# A nanobody interface with a bacterial tyrosine phosphatase

The target is the low molecular weight protein-tyrosine-phosphatase of Streptomyces coelicolor.

Target sequence: MTYRVCFVCTGNICRSPMAEAVFRARVEDAGLGHLVEADSAGTGGWHEGEGADPRTEAVLADHGYGLDHAARQFQQSWFSRLDLVVALDAGHLRALRRLAPTERDAAKVRLLRSYDPAVAGGDLDVPDPYYGGRDGFEECLEMVEAASTGLLAAVREQVEGRAA

Starting nanobody, numbered sequentially along the chain: QVQLVESGGGLVQAGGSLRLSCAASGSISSINIMGWYRQAPGKQRELVAAIFRDGRLKYADSVKGRFTISRGNAKNTVYLQMNSLSVEDTAVYYCAAEVATRFPGTGRGKTDLYWGQGTQVTVSS

Here is the predicted structure of the unmutated complex.
């Protein structure tokens, strides 16, 4: 049985595919690929079936990450199969918690940057780079990378506890 | 801030047609996508149709060929023409807009989804 993590932003073409790619790489590097699965989705359905934004693909490729992606809208029924739902900003958090059928499912929703200890007490949002330039996508990647270190540690603790 | 107001819902017999309209007000220059979602009883909202600022159109597979989204002469209004309606189209239809806010001098922004109040469409067999 694998630990399942889903990253969620609005359109599932910029921030959440980036977070998925980075986190998957960290899971693989840690030797946890058989225990942890990552995917992503959007709170909206505008881009259903589309690949990631070319700028997301470019930034990921430039930094050595791979991504194979088709955008999809997050479904209420997925809560039962997911262990952790990682929201990219407070708006995503609220939308996902409203969608959750139970308190247990709502508790699965956490902000990505809550896993970045350097941001303690600060702004936990990953800003949307979609309507900006390349610098916004690079900044998004930096935030995702910083948070993924703490996220991996938290997930490792969960999966290694289960295996015991 | 953006407000969305839908109209045009109602009762219709299977095979019939309805036309929904949605008017946006407020900070409408920030709207990048407008469109329609629907929510059938016991289901979550799903995309029906969208029109992007650049004129691109998108349709859910279940409505393709039957529904047409268009923009009015007042560019803050969108329409959904629904033809060949069936019982499976019964739902509350919501107008939705994606609004982007940019932070000057950075690559940062915020994208929010705004919703109308919904309009009931009921298709009788």
């Amino acid at each position: 049985m694998t630990y399942r993590v889903c990253f969620v932003c609005t359109g599932n073409i910029c921030r959440s595919p980036m977070a998925e790619a980075v986190f998957r790489a960290r899971v693989e590097d840690a030797g946890l690929g058989h225990l942890v699965e990552a995917d992503s989705a959007g709170t909206g359905g505008w881009h259903e079936g589309e690949g990631a934004d070319p700028r997301t693909e470019a930034v990921l490729a430039d930094h050595g990450y791979g991504l194979d992606h088709a955008a999809r809208q997050f479904q209420q029924s997925w809560f039962s199969r997911l262990d952790l739902v990682v929201a990219l900003d407070a708006g995503h958090l609220r939308a996902l918690r409203r969608l959750a059928p139970t308190e247990r499912d709502a508790a699965k929703v956490r902000l990505l940057r809550s896993y970045d200890p350097a941001v303690a007490g600060g702004d936990l949002d990953v800003p949307d780079p979609y309507y900006g330039g390349r610098d916004g996508f690079e900044e998004c990647l930096e935030m995702v990378e910083a948070a993924s270190t703490g996220l991996l540690a938290a997930v490792r603790e969960q999966v290694e506890g289960r295996a015991a | 801030q953006v407000q969305l107001v839908e109209s045009g819902g109602g009762l219709v017999q299977a095979g019939g047609s309805l036309r929904l309209s949605c008017a946006a007000s407020g900070s409408i220059s920030s709207i990048n996508i407008m469109g329609w979602y629907r929510q059938a009883p016991g289901k979550q909202r799903e995309l029906v149709a969208a029109i992007f600022r650049d004129g691109r159109l998108k349709y859910a597979d279940s409505v393709k060929g039957r529904f047409t989204i268009s923009r009015g002469n007042a560019k803050n209004t969108v329409y959904l023409q629904m033809n060949s309606l069936s019982v499976e189209d019964t739902a509350v239809y919501y107008c939705a807009a994606e609004v982007a806010t940019r932070f000057p001098g950075t690559g940062r922004g915020k994208t929010d989804l705004y919703w109308g109040q919904g309009t009931q469409v009921t298709v009788s067999s």

All structures and binding outcomes described here come from computation, not from experiment.

## CDR3 along the target's P127 to Y131 loop

The first variant changes R to L at position 108, in the binder's CDR3. The arginine lies against target P127 and forms a salt bridge with target E139. This mutation is expected to enhance affinity greatly, and the variant becomes the parent sequence. Leucine gives up the salt bridge but touches target P127, P129, G136 and E139, spanning a loop and a neighboring helix. Proline rings and a glycine offer a largely nonpolar surface, which probably suits a branched hydrocarbon side chain.

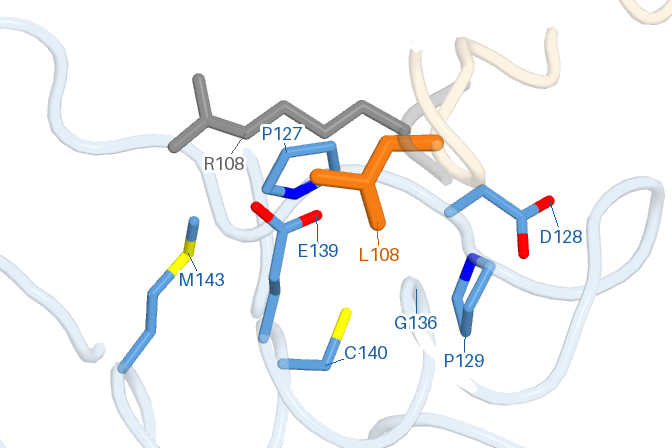
R to L at position 108 near target P127, P129, G136 and E139, with the old side chain gray, the new one orange and target residues blue. Dashes in these pictures mark polar contacts in a single prediction; some don't hold up in repeat predictions, and the text doesn't count them.

The next variant combines F to Y at position 103, T to S at position 106 and G to Y at position 109. Binder F103 rests on target P127, binder T106 has no consistent partner, and binder G109 shares a backbone hydrogen bond with target D128. Together the mutations are expected to enhance affinity, and all three pass into the parent sequence.

Positions 103 and 109 keep their contacts, while S106 grazes target E139. The new ring at 109 also lies against target Y131, which loses its contacts with binder R102. Aromatic packing is a plausible source of the gain, although this variant cannot apportion the credit.

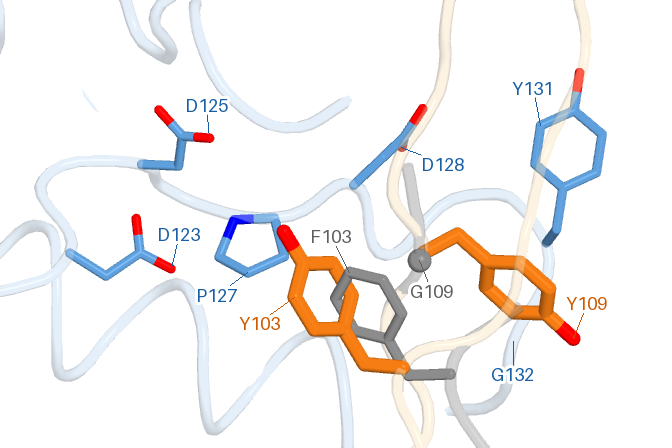
G to Y at position 109 and F to Y at position 103, with target P127, D128 and Y131.

## Between target W46 and Y131

A single mutation changes E to L at position 98. The glutamate touches and hydrogen bonds to target W46 and Y131, but sits near the like charge of target D128. Expected affinity is about the same, so the parent sequence stands. Leucine retains only the packing against target W46, and contacts shift elsewhere, including a new hydrogen bond from binder R56 to target Y130. Relief of charge repulsion may offset the lost bonds.

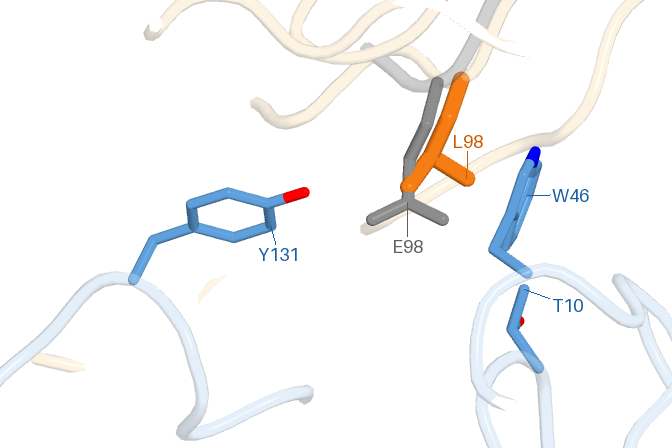
E to L at position 98, with target T10, W46 and Y131.

## Binder positions 108 and 109 and their surroundings

Another variant carries L to V at position 108, Y to G at position 109 and T to S at position 111. The leucine covers the target's proline patch, the tyrosine leans on target Y131, and the threonine touches target D128 and Y131. The combination is expected to reduce affinity and is set aside. Hydrogen bonds to target D128 survive, but valine no longer reaches target E139, and positions 109 and 111 lose their packing. The smaller side chains probably cover too little surface.

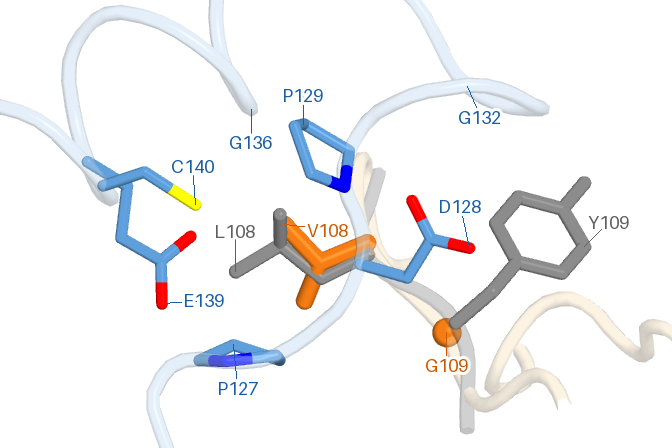
L to V at position 108 and Y to G at position 109, with target P127, D128, P129, G136 and E139.

Three starting residues return with Y to F at position 103, L to R at position 108 and Y to G at position 109. In the parent sequence, these side chains meet the target at P127, the proline patch and Y131, respectively. A large reduction in affinity is expected, and the variant is dropped. Binder F103 still touches target P127, and R108 keeps the leucine's partners while restoring the salt bridge to target E139. Position 109 loses its packing, but the contacts alone do not explain so large a decline.

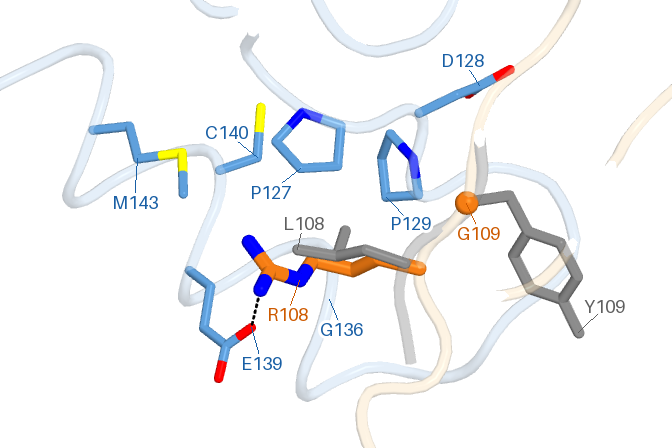
L to R at position 108 and Y to G at position 109, with target P127, P129, G136 and E139.

The mutation of L to R at position 108 then appears alone, replacing the side chain that touches target P127, P129, G136 and E139. It is expected to leave affinity essentially unchanged, and the parent sequence keeps leucine.

The arginine touches target P127 and E139 without a salt bridge and approaches the like charge of target R113. Meanwhile, target D125 gains a hydrogen bond from binder Y103 and a salt bridge from binder K110, which may compensate. Leucine's advantage thus seems to depend on context: it is large in the starting design but not evident with Y103, S106 and Y109 present.

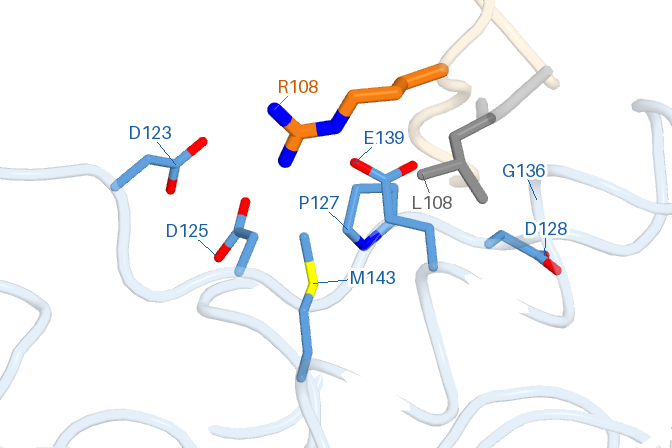
L to R at position 108, with target D125, P127 and E139.

Also tested alone is Y to G at position 109, where the tyrosine ring meets target Y131 and the backbone bonds to target D128. This variant is expected to reduce affinity, leaving the parent sequence in place. Glycine preserves the backbone bond, but the ring contact disappears, as does the packing of binder E98 on target Y131 and of binder Y103 on target P127. The isolated mutation suggests that Y109 contributes directly and may also steady the surrounding loop.

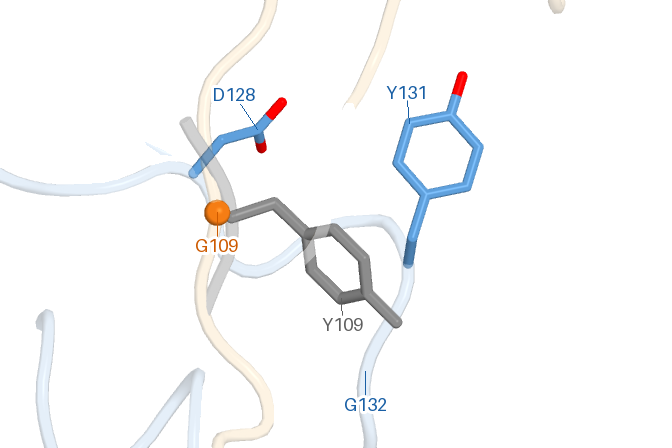
Y to G at position 109, with target D128, Y131 and G132.

The following variant makes I to M at position 33, Y to I at position 109 and L to I at position 113. Binder I33 and L113 both lie against target W46, while Y109 covers target Y131. These mutations are expected to reduce affinity sharply and are not retained. No reliable binding arrangement emerges, so the new contacts are unknown. Reshaping the packing around both target rings at once may be too disruptive, even with hydrophobic replacements.

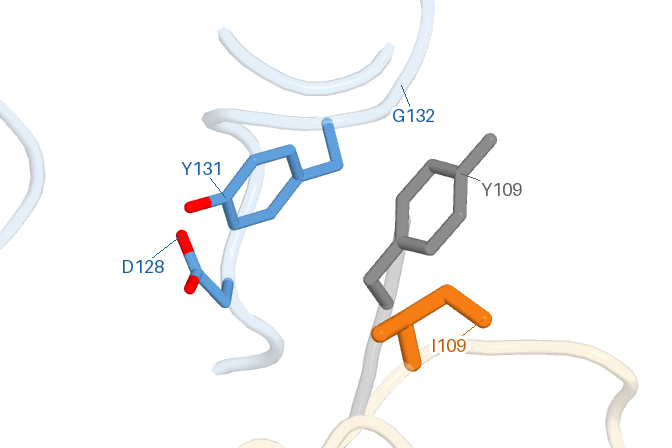
Y to I at position 109, with target D128, Y131 and G132.

Phenylalanine enters at three sites through M to F at position 34, Y to F at position 103 and Y to F at position 109. The methionine only brushes target W46, and the tyrosines rest on target P127 and Y131. Little change in affinity is expected, and the parent sequence stays. Each phenylalanine reproduces its predecessor's contacts, which suggests that the hydroxyl groups at 103 and 109 add little in this setting.

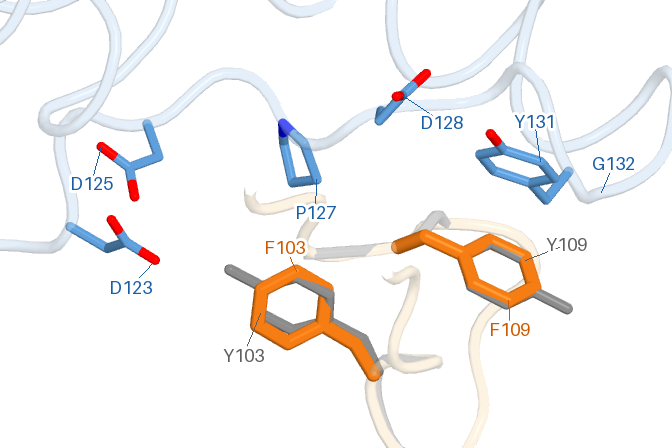
Y to F at positions 109 and 103, with target P127, D128 and Y131.

A further variant joins Y to P at position 103, L to R at position 108 and Y to G at position 109. The outgoing residues line the target loop from P127 to Y131. The set is expected to reduce affinity greatly and is not carried forward.

Proline makes no lasting contact, glycine loses the backbone bond to target D128, and binder E98 parts from target Y131. Arginine forms salt bridges with target D123 and E139, but charge pairing apparently cannot replace the lost packing and hydrogen bonds.

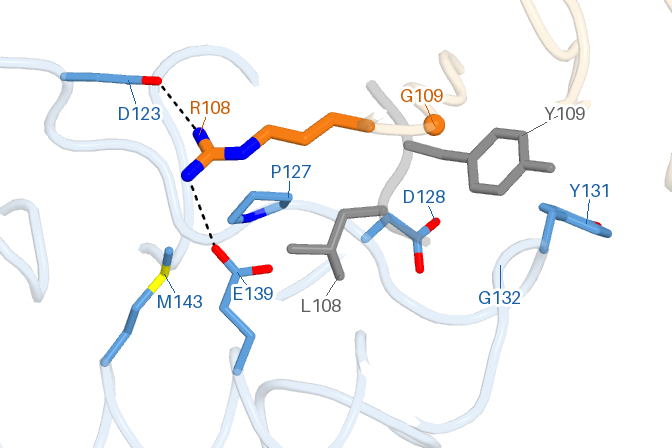
L to R at position 108 and Y to G at position 109, with target D123, P127, D128 and E139.

## CDR1 and CDR3 around target Y131

In CDR1, N to R at position 32 replaces a residue that touches target Y131. Affinity is expected to hold steady, and the parent sequence is unchanged. Arginine touches the same ring and finds no acidic partner, so its extra length and charge seem to add nothing.

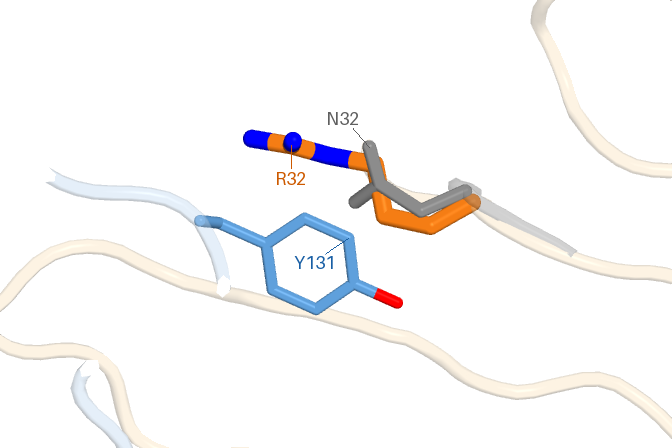
N to R at position 32, with target Y131.

Next come N to Q at position 32, V to T at position 99 and P to D at position 104. Of the old residues, only the asparagine has a consistent contact, with target Y131. The variant is expected to enhance affinity slightly and becomes the parent sequence.

Glutamine keeps that contact, threonine finds no steady partner, and aspartate sits near the like charge of target E139. Binder Y103 gains a hydrogen bond to target D123, perhaps through a small adjustment of CDR3. The contacts do not reveal which mutation helps.

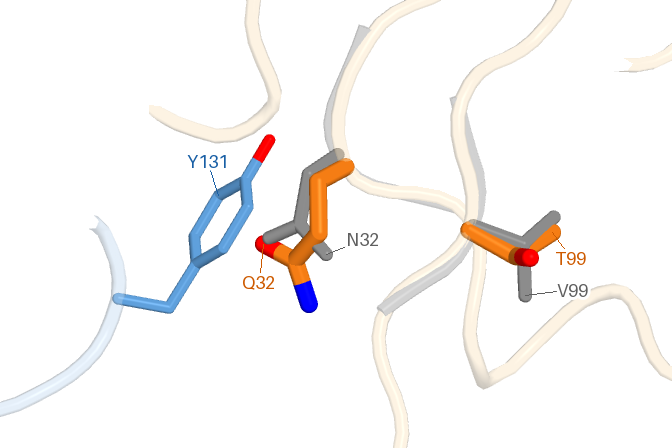
N to Q at position 32 and V to T at position 99, with target Y131.

This parent sequence then receives A to S at position 100, L to R at position 108 and Y to G at position 109. On the target, the alanine touches Y131, the leucine the proline patch, and the tyrosine Y131 and G132. Expected affinity is greatly reduced, so none of the mutations is kept.

Serine maintains the alanine's contact, and arginine pairs with target E139 but leaves target P129 and G136. Glycine retains only its backbone bond. As in the earlier variants combining R108 with G109, the loop probably suffers from having neither nonpolar anchor.

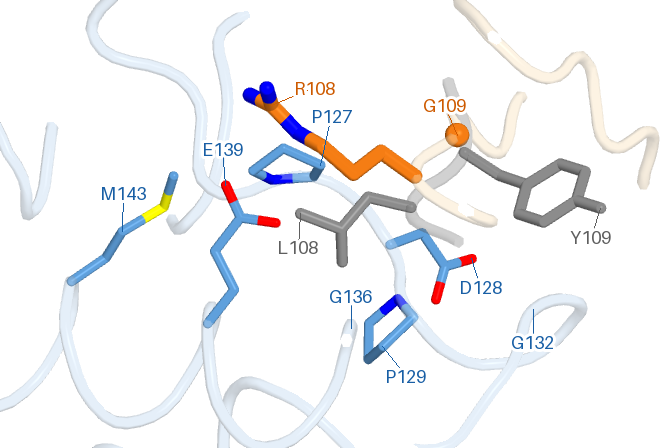
L to R at position 108 and Y to G at position 109, with target P127, P129, G132 and E139.

Another combination is Q to F at position 32, G to F at position 35 and G to N at position 107. The glutamine touches target Y131, binder G35 just reaches target W46, and binder G107 skims target D128, P129, G132, G133 and G136. The variant is expected to reduce affinity severely and is discarded. Its placement on the target is too uncertain to assign contacts. One or both glycines may occupy sites with no room for a side chain, though no mutation can be singled out.

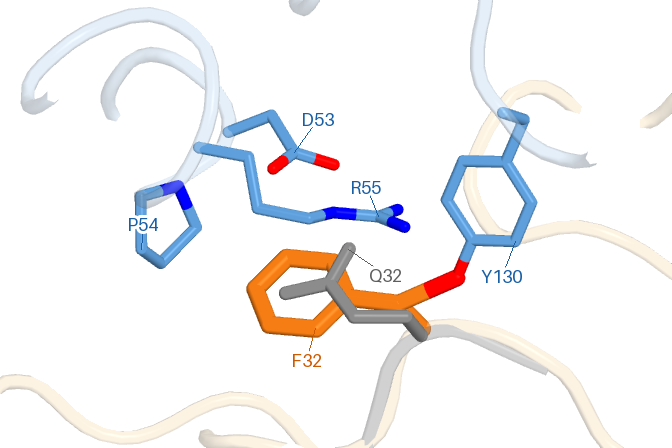
Q to F at position 32, with the old binder laid onto the new pose and target D53, P54, R55 and Y130 drawn.

## The interface as a whole

The best design is the parent sequence carrying Q32, T99, Y103, D104, S106, L108 and Y109. Its interface is modelled with confidence, and its mutations are together expected to enhance affinity greatly over the starting nanobody.

Final sequence: QVQLVESGGGLVQAGGSLRLSCAASGSISSIQIMGWYRQAPGKQRELVAAIFRDGRLKYADSVKGRFTISRGNAKNTVYLQMNSLSVEDTAVYYCAAETATRYDGSGLYKTDLYWGQGTQVTVSS

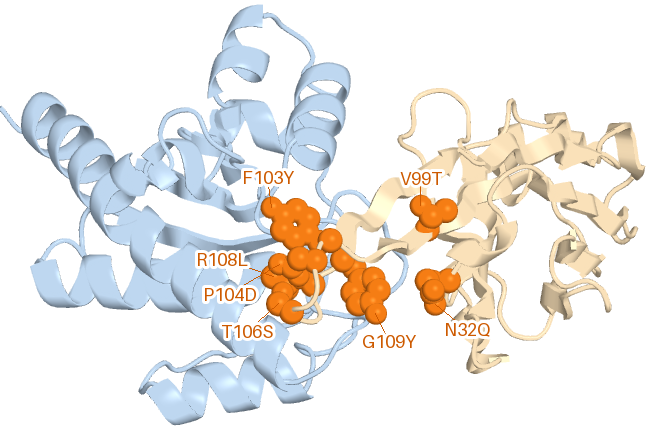
The final complex, with the target pale blue, the binder pale orange and side chains that differ from the start as orange spheres.

The predictions favor a CDR3 that lays nonpolar surface along the target's P127 to Y131 loop. That means leucine at binder position 108 and an aromatic ring at 109, where tyrosine and phenylalanine appear comparable. A ring at 103 rests on target P127, while the backbone of 109 and threonine at 111 hydrogen bond to target D128. Binder position 32 accepts asparagine, glutamine or arginine, and position 98 accepts glutamate or leucine.

In the modelled complex, target W46 is surrounded by binder I33, Y37, L47, A50, A96, E98 and L113, with binder Q44, R45 and K58 adding polar contacts elsewhere. Most of these positions are untested, so conserving this largely hydrophobic pocket is the cautious choice. The predictions argue most consistently against pairing arginine at 108 with glycine at 109, even when a salt bridge results. On the weaker evidence of single variants with several mutations, they also favor keeping the shapes of binder I33 and L113 and the glycines at 35 and 107.